Minibinder replacements against a Paenibacillus MarR-family regulator

The site on this MarR-family DNA-binding transcriptional regulator from Paenibacillus posed a mixed chemical problem. Its helices and loops presented nonpolar side chains, which favor burial, close to arginines, glutamines and exposed backbone, which need polar partners once water is displaced. A 70-residue minibinder had to accommodate both. Nothing here rests on binding measurements; every structure and effect was predicted.

Target sequence: MQEQGLHASTEIEKWTRLAMRRWISEITGRLKHGLPIQQYYLLESLRANGTMRCSELADTLQITLPAVTNLANKLVAGGYAERAYNETDRRVVMVTITQKGLGALGELDEKAAELVAWFWQGLEPGETAELTRLLRKAVEYRTVVDRD

Starting binder, the first lead: SSFFDDFALLTRLALALDLDDDEDLAADILHNHFRRRGGGDVERRAREALRALEARDYDRAFDIISSRAR

Predicted complex (target, then binder):
């Protein structure tokens, strides 16, 4: 609200946008992957949430049900995921991640971690630690209103 | 939504287009995003964002996906 607060916000926005552009450029140019990346987004949802219905995946991934079905079919065909059914209602098709799918995510996690380390390599260890604290503080900050 | 949510969305869109070469999926993601945000003009906003992404104009793409129509 104060002019100094607006100036600080402008500087943070400037550097955040520059970092965003650099990150997107580097990740699209350097990330090594064994599957199309959008299939990894589906696998990650399964790792995080367990067995899911395709309708739940569509909501989580913010895409249409046909798009989820297409991604899931490819993952099942490759052995990265498998179908299951709801015992109470067999018309409901569930999807769960396999050990092969968990392995693929682990390999991507390792490649992403290497890229992240490369991206920040210009920082001294103390600076990296401080950046981590500040980013965590910014991401995890919550108010009573936001939680209630 | 937050800045971090919009940043994550932009990253996902760039990956869909640049790594997966999947314009149809990127368009689907954009249409769902603007539909949930409201304000109308879903098709136009999605096309404008997609063009910005294809041109690798990430600042413009971010402004479009983070904006509120009306």
């Amino acid at each position: 609200m104060q002019e100094q607060g607006l100036h600080a916000s402008t500087e943070i926005e400037k550097w955040t946008r520059l970092a965003m552009r650099r990150w997107i450029s580097e990740i699209t140019g350097r990330l090594k992957h064994g599957l199309p990346i959008q299939q990894y987004y589906l696998l990650e949802s399964l790792r995080a949430n367990g067995t899911m219905r395709c309708s739940e995946l569509a909501d989580t991934l913010q895409i249409t049900l046909p798009a989820v079905t297409n991604l899931a079919n490819k993952l099942v065909a490759g052995g990265y995921a498998e179908r299951a059914y709801n015992e109470t209602d067999r018309r409901v098709v569930m999807v769960t991640i396999t050990q092969k799918g968990l392995g693929a995510l682990g390999e991507l996690d390792e490649k992403a971690a290497e890229l992240v380390a490369w991206f920040w390599q210009g920082l001294e260890p103390g600076e990296t630690a401080e950046l981590t604290r500040l980013l965590r503080k910014a991401v995890e900050y919550r108010t009573v209103v936001d939680r209630d | 939504s937050s800045f971090f949510d919009d940043f994550a969305l932009l990253t996902r869109l760039a990956l869909a287009l640049d790594l997966d070469d999947d314009e149809d999926l990127a368009a689907d993601i954009l249409h769902n995003h603007f539909r949930r945000r409201g304000g109308g003009d879903v098709e136009r906003r999605a096309r404008e964002a997609l063009r910005a992404l294809e041109a690798r104009d990430y600042d413009r793409a971010f402004d479009i996906i983070s904006s509120r129509a009306r």

1. Ile29→Thr altered a residue in binder helix 2 that rested against target Ile63. The replacement was predicted to be severely damaging. No reliable pose emerged, possibly because a smaller, partly polar side chain could not reproduce isoleucine's fit against a nonpolar neighbor.

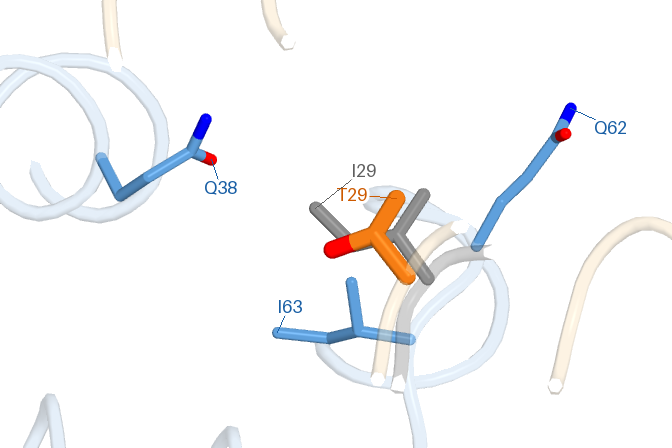
Ile29→Thr with target Gln38, Gln62 and Ile63; close-ups show the old side chain in gray, the new in orange and target residues in blue. These views use one predicted model apiece and draw its polar contacts as dashes; some don't hold up in repeat predictions, and the text doesn't count them.

2. Ala14→Gly removed a helix 1 methyl group that only grazed target Ile24 and Thr28. The mutant ranked far worse and could not be placed with confidence. Such slight contacts hardly explained this; glycine may have loosened the helix.

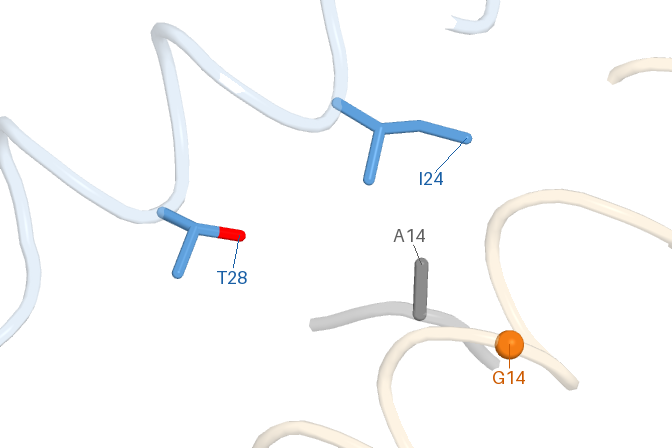
Ala14→Gly with target Ile24 and Thr28.

3. Leu10→Met changed a helix 1 residue lying against target Met20 and Ile24. Predicted binding was much weaker, with no dependable pose. Methionine is also nonpolar, so the patch probably preferred leucine's branched, less flexible shape.

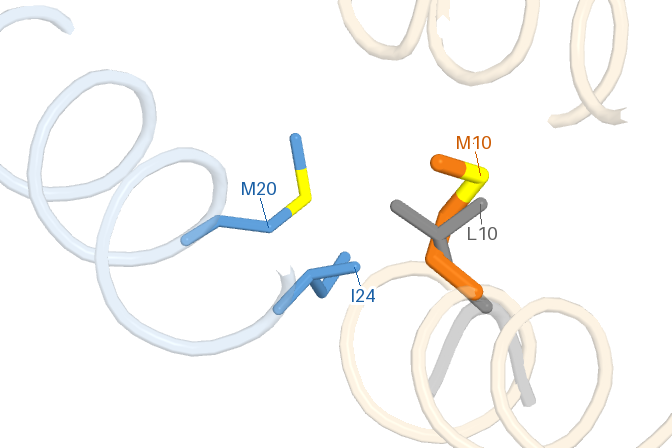
Leu10→Met with target Met20 and Ile24.

4. Ile29→Tyr put an aromatic ring at the contact with target Ile63. The modelled interface deteriorated sharply, and the binder's position became uncertain. The ring may have been too bulky for the space.

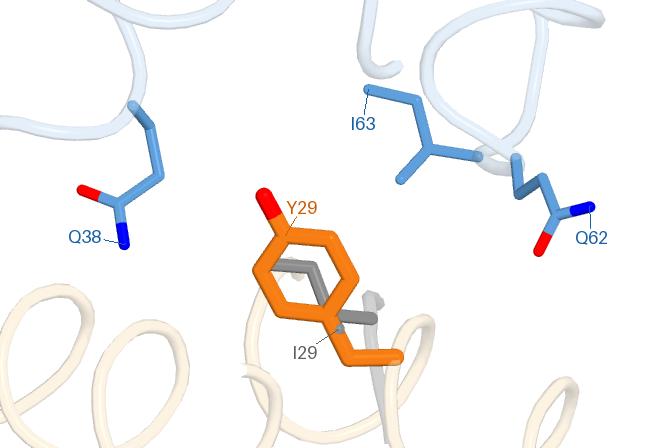
Ile29→Tyr with target Gln38, Gln62 and Ile63.

5. Asp59→Ser, in binder helix 4, removed a carboxylate that formed salt bridges with target Arg17 and Arg21 and also lay against Arg21. This was predicted to destabilize the complex greatly. No credible pose remained, presumably because serine could not offer these arginines a well-placed negative charge.

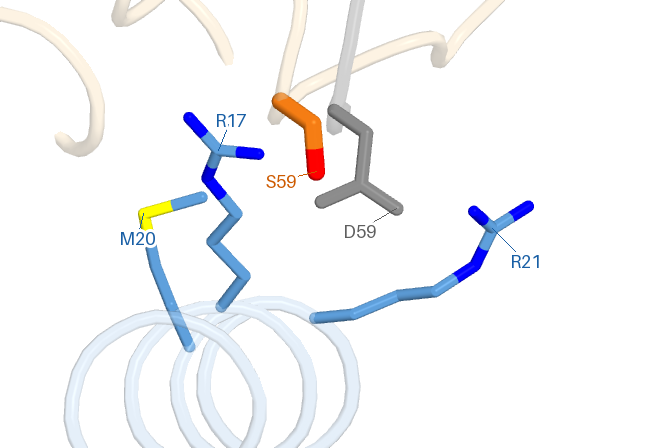
Asp59→Ser with target Arg17, Met20 and Arg21.

6. Arg12→His changed a helix 1 residue that hydrogen-bonded to target Gln38 and the backbone of Leu61, and lay along Tyr41 and Leu61. The mutant ranked far below the current lead and had no settled pose. Histidine likely lacked the reach to serve these partners together.

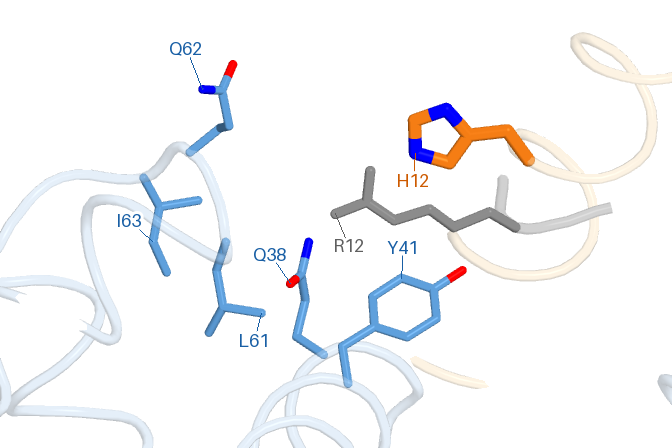
Arg12→His with target Gln38, Tyr41, Leu61, Gln62 and Ile63.

7. Leu19→Ile shifted the branch point of a helix 1 side chain touching target Thr28 and Ile37. Predicted binding was weaker. Isoleucine kept those neighbors and added target Leu31, so the contacts did not explain the decline; branching near the backbone may have suited the helix less well.

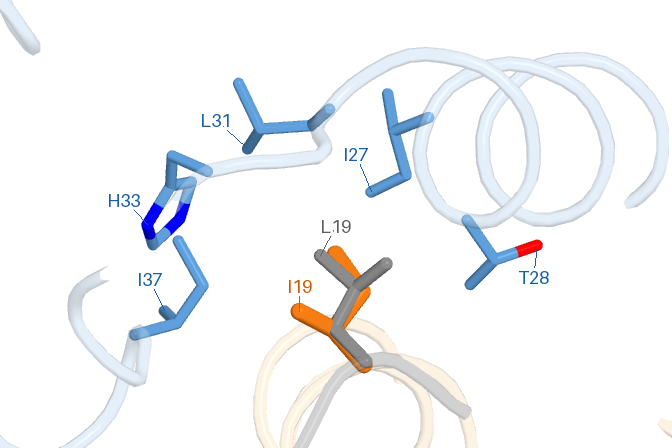
Leu19→Ile with target Ile27, Thr28, Leu31, His33 and Ile37.

8. Asp28→Asn neutralized a helix 2 residue that touched target Ile63 and Thr64 and hydrogen-bonded to the side chain and backbone of Thr64. It was predicted to be tolerated, ranking about level, and was not carried forward. Asparagine lost Ile63 but kept the bonds to Thr64, suggesting that their geometry mattered more than charge.

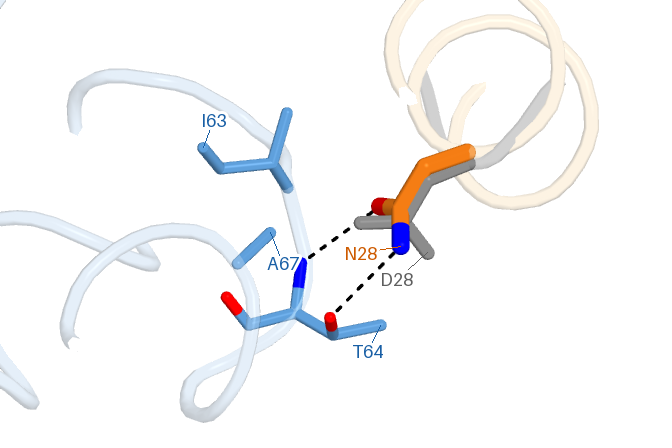
Asp28→Asn with target Ile63, Thr64 and Ala67.

9. Ile29→Gly deleted the side chain that met target Ile63. The prediction was of heavy damage, with no trustworthy pose. Lost nonpolar contact and a more flexible helix could both have contributed.

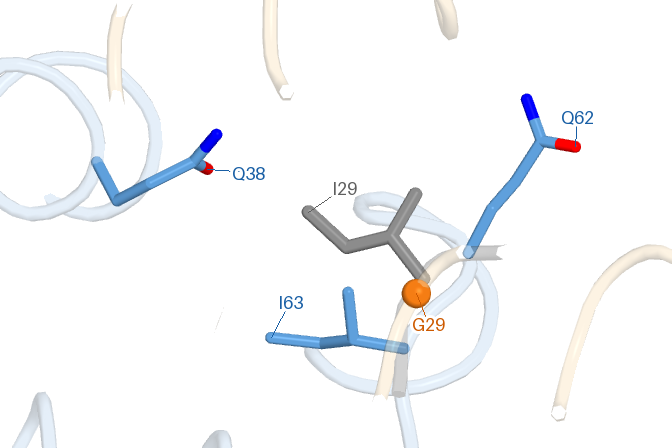
Ile29→Gly with target Gln38, Gln62 and Ile63.

10. Asp59→Glu lengthened the binder's acidic partner for target Arg17 and Arg21 by a methylene. The mutant ranked far worse, and its placement was unresolved. Charge alone was apparently insufficient: taken with the serine result, this pointed to a carboxylate held at aspartate's distance from the backbone.

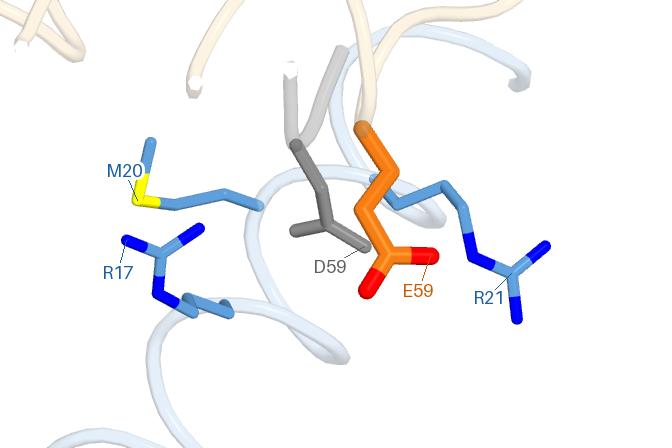
Asp59→Glu with target Arg17, Met20 and Arg21.

11. Asp20→Ser changed a helix 1 residue that sat against target Pro36 and Ile37 and hydrogen-bonded to the backbone of Ile37 and Gln38. Predicted binding weakened drastically, leaving no reliable pose. A carboxylate suits the exposed amide groups at the start of a helix, and serine's lone hydroxyl was probably a poor substitute.

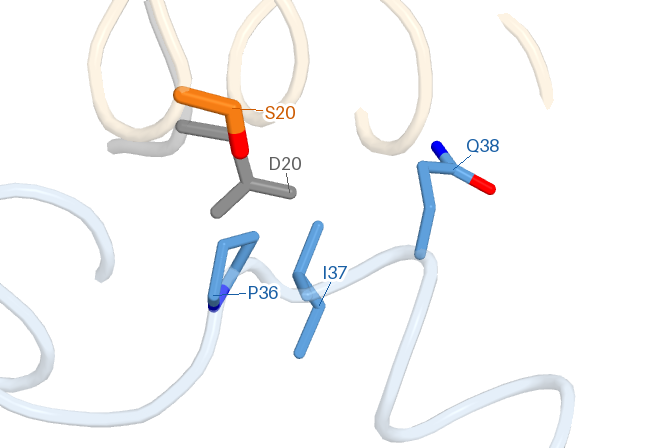
Asp20→Ser with target Pro36, Ile37 and Gln38.

12. Ile29→Val trimmed one carbon from the residue contacting target Ile63. This was predicted to destabilize the complex severely, and no pose was convincing. With threonine, tyrosine and glycine faring similarly, the position seemed to need isoleucine's particular size and shape, perhaps also for the binder's own fold.

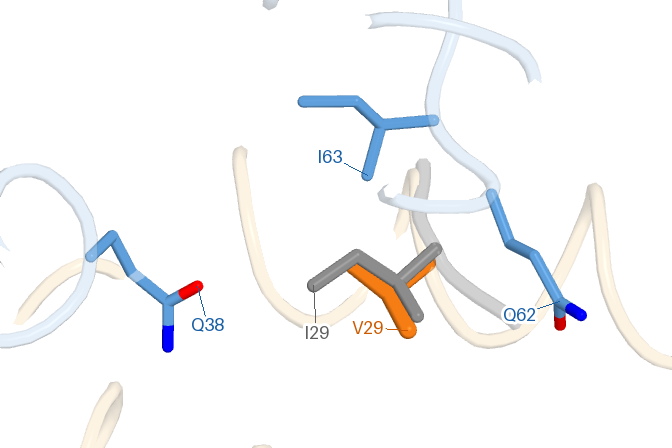
Ile29→Val with target Gln38, Gln62 and Ile63.

13. Arg36→Gly removed a helix 2 side chain that lay against target Gln62 and hydrogen-bonded to it. The modelled interface deteriorated. Glycine made no lasting target contact, and binder Phe4 lost target Ala138, suggesting that the arginine had helped steady the whole binder.

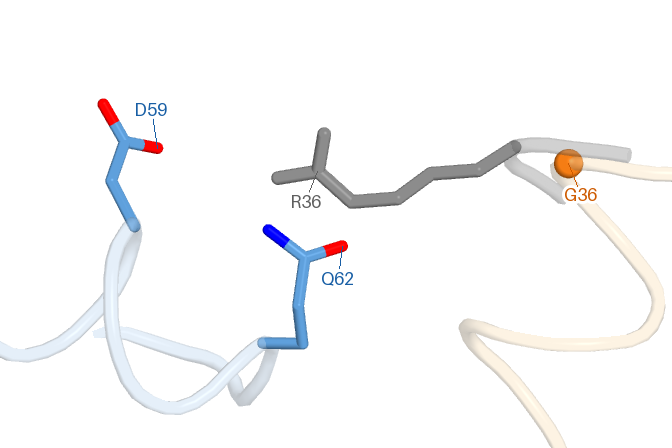
Arg36→Gly with target Asp59 and Gln62.

14. Asn32→Thr changed a helix 2 residue that touched target Gln62 and Ile63 and hydrogen-bonded to the Gln62 backbone. The replacement was predicted to be advantageous, and the mutant became the current lead. Threonine kept both neighbors without the hydrogen bond, while binder Asp28 lost contact with Ile63. Its methyl group may have suited Ile63 better than an amide did, though the contacts alone did not account for the gain.

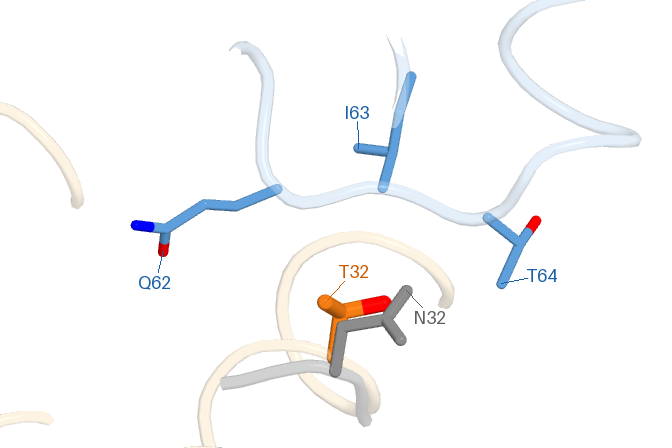
Asn32→Thr with target Gln62, Ile63 and Thr64.

15. Leu15→Thr, made on the Thr32 lead, altered a helix 1 residue nestled against target Ile27 and Ile37. Predicted binding was stronger, and the replacement was carried forward. Threonine gave up Ile27, kept Ile37 and hydrogen-bonded to target Gln38; binder Arg36 also picked up a hydrogen bond to target Gln62. A side chain bearing both methyl and hydroxyl probably suited this boundary between nonpolar and polar surface.

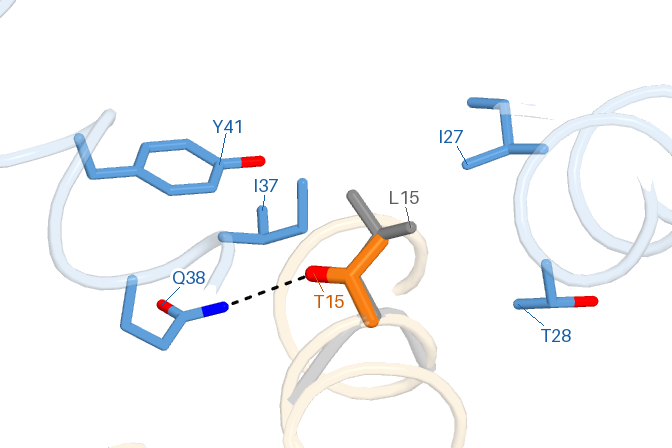
Leu15→Thr with target Ile27, Thr28, Ile37, Gln38 and Tyr41.

16. Thr11→Ser took a methyl group from a helix 1 residue that only brushed target Trp23, Ile24 and Ile27. The mutant ranked far worse than the current lead, without a dependable pose. Those faint contacts left the size of the effect unexplained, although the methyl may have filled a small nonpolar gap.

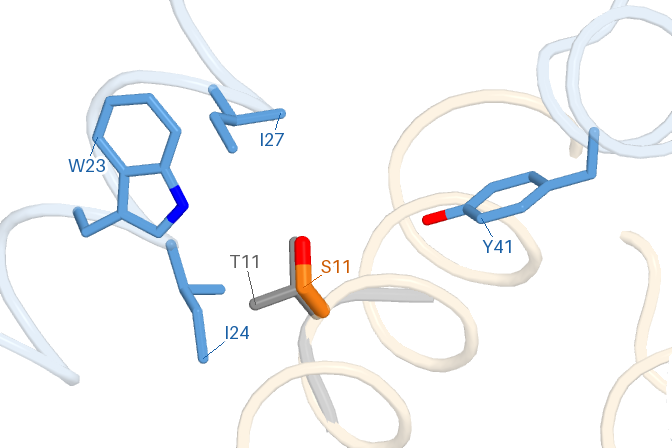
Thr11→Ser, laid onto the earlier design's pose, with target Trp23, Ile24, Ile27 and Tyr41.

17. Asp28→His introduced a ring where the binder touched target Thr64 and hydrogen-bonded to its side chain and backbone. Severe damage was predicted, and the binder could not be positioned reliably. Since neutral asparagine had been tolerated, histidine's bulk and bonding geometry were likelier causes than the lost charge.

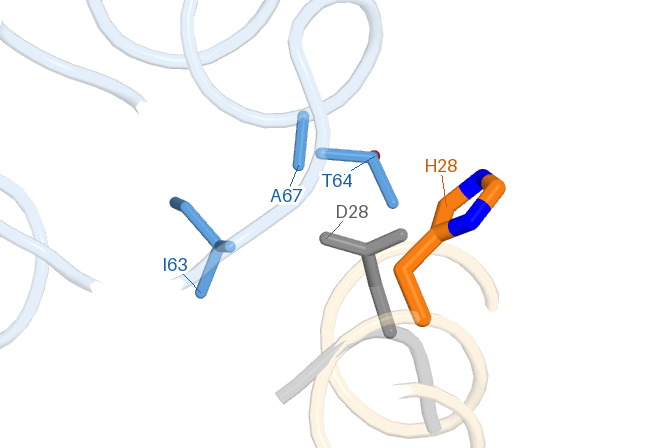
Asp28→His with target Ile63, Thr64 and Ala67.

18. Leu25→Ile reshaped a helix 2 side chain lying against target Gln38, Ile63 and Leu71. It was predicted to stabilize the complex, and the mutant, which retained Thr15 and Thr32, became the current lead. Isoleucine kept Gln38 and Leu71 but left Ile63. No new contact explained the gain; the altered branching may have eased crowding.

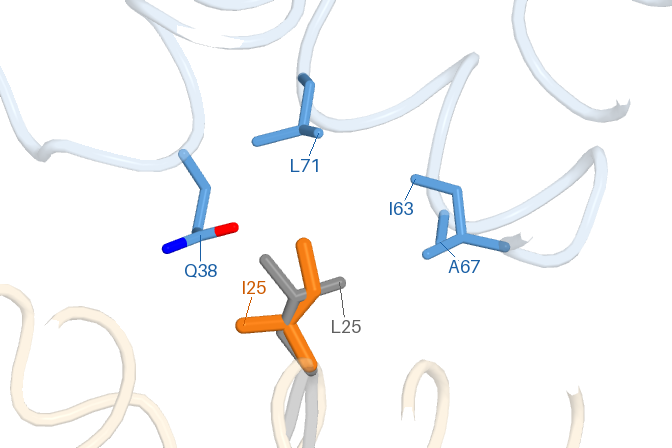
Leu25→Ile with target Gln38, Ile63, Ala67 and Leu71.

19. Asp18→Ser shortened and neutralized a helix 1 residue resting on target Thr28. The mutant ranked worse. Serine still touched Thr28, but binder Phe7 lost target Ile24, binder Ser2 met target Arg142, and binder Asp5 came near the like-charged target Asp146. The helix may have shifted into a less favorable position.

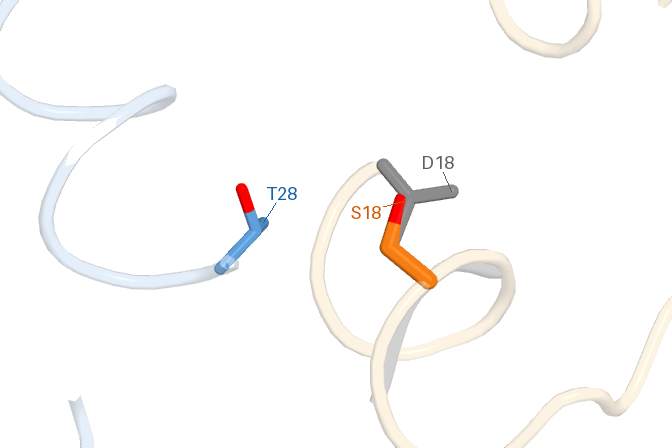
Asp18→Ser with target Thr28.

The best design overall was mutant 18, carrying Leu15→Thr + Leu25→Ile + Asn32→Thr. It ranked far better than the start, and its interface was predicted with confidence.

Final binder: SSFFDDFALLTRLATALDLDDDEDIAADILHTHFRRRGGGDVERRAREALRALEARDYDRAFDIISSRAR

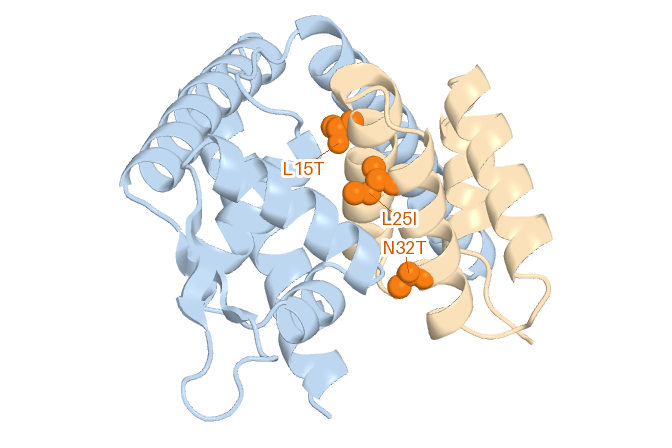
The whole final complex, with the target in pale blue, the binder in pale orange and side chains that differ from the start as orange spheres.

The predictions favored closely fitted nonpolar side chains along binder helix 1: Leu10 on target Met20 and Ile24, and Leu19 on target Thr28 and Ile37. Binder Phe3, Phe4, Phe7, Tyr58 and Phe62 extended this nonpolar face but were never varied. In helix 2, branched side chains were preferred, with Ile25 against target Gln38 and Leu71, and Ile29 and Thr32 against target Ile63.

For the target's polar groups, the models favored partners of the right reach. Binder Arg12 and Thr15 bonded to target Gln38, Asp20 to the backbone of target Ile37 and Gln38, and aspartate or asparagine at binder position 28 to target Thr64. Binder Asp59 paired with target Arg17 and Arg21, supported by the unvaried binder Asp63. Binder Arg36 ended up against target Gln62, forming a salt bridge with the target's own Asp59.

The predictions argued against glycine at binder positions 14, 29 and 36, histidine at 12 and 28, and serine at 11, 18, 20 and 59. Chemical similarity was no guarantee either: Leu10→Met, Leu19→Ile, Ile29→Val and Asp59→Glu all weakened predicted binding, suggesting that this target favored exact side-chain length and branching as well as the appropriate polarity.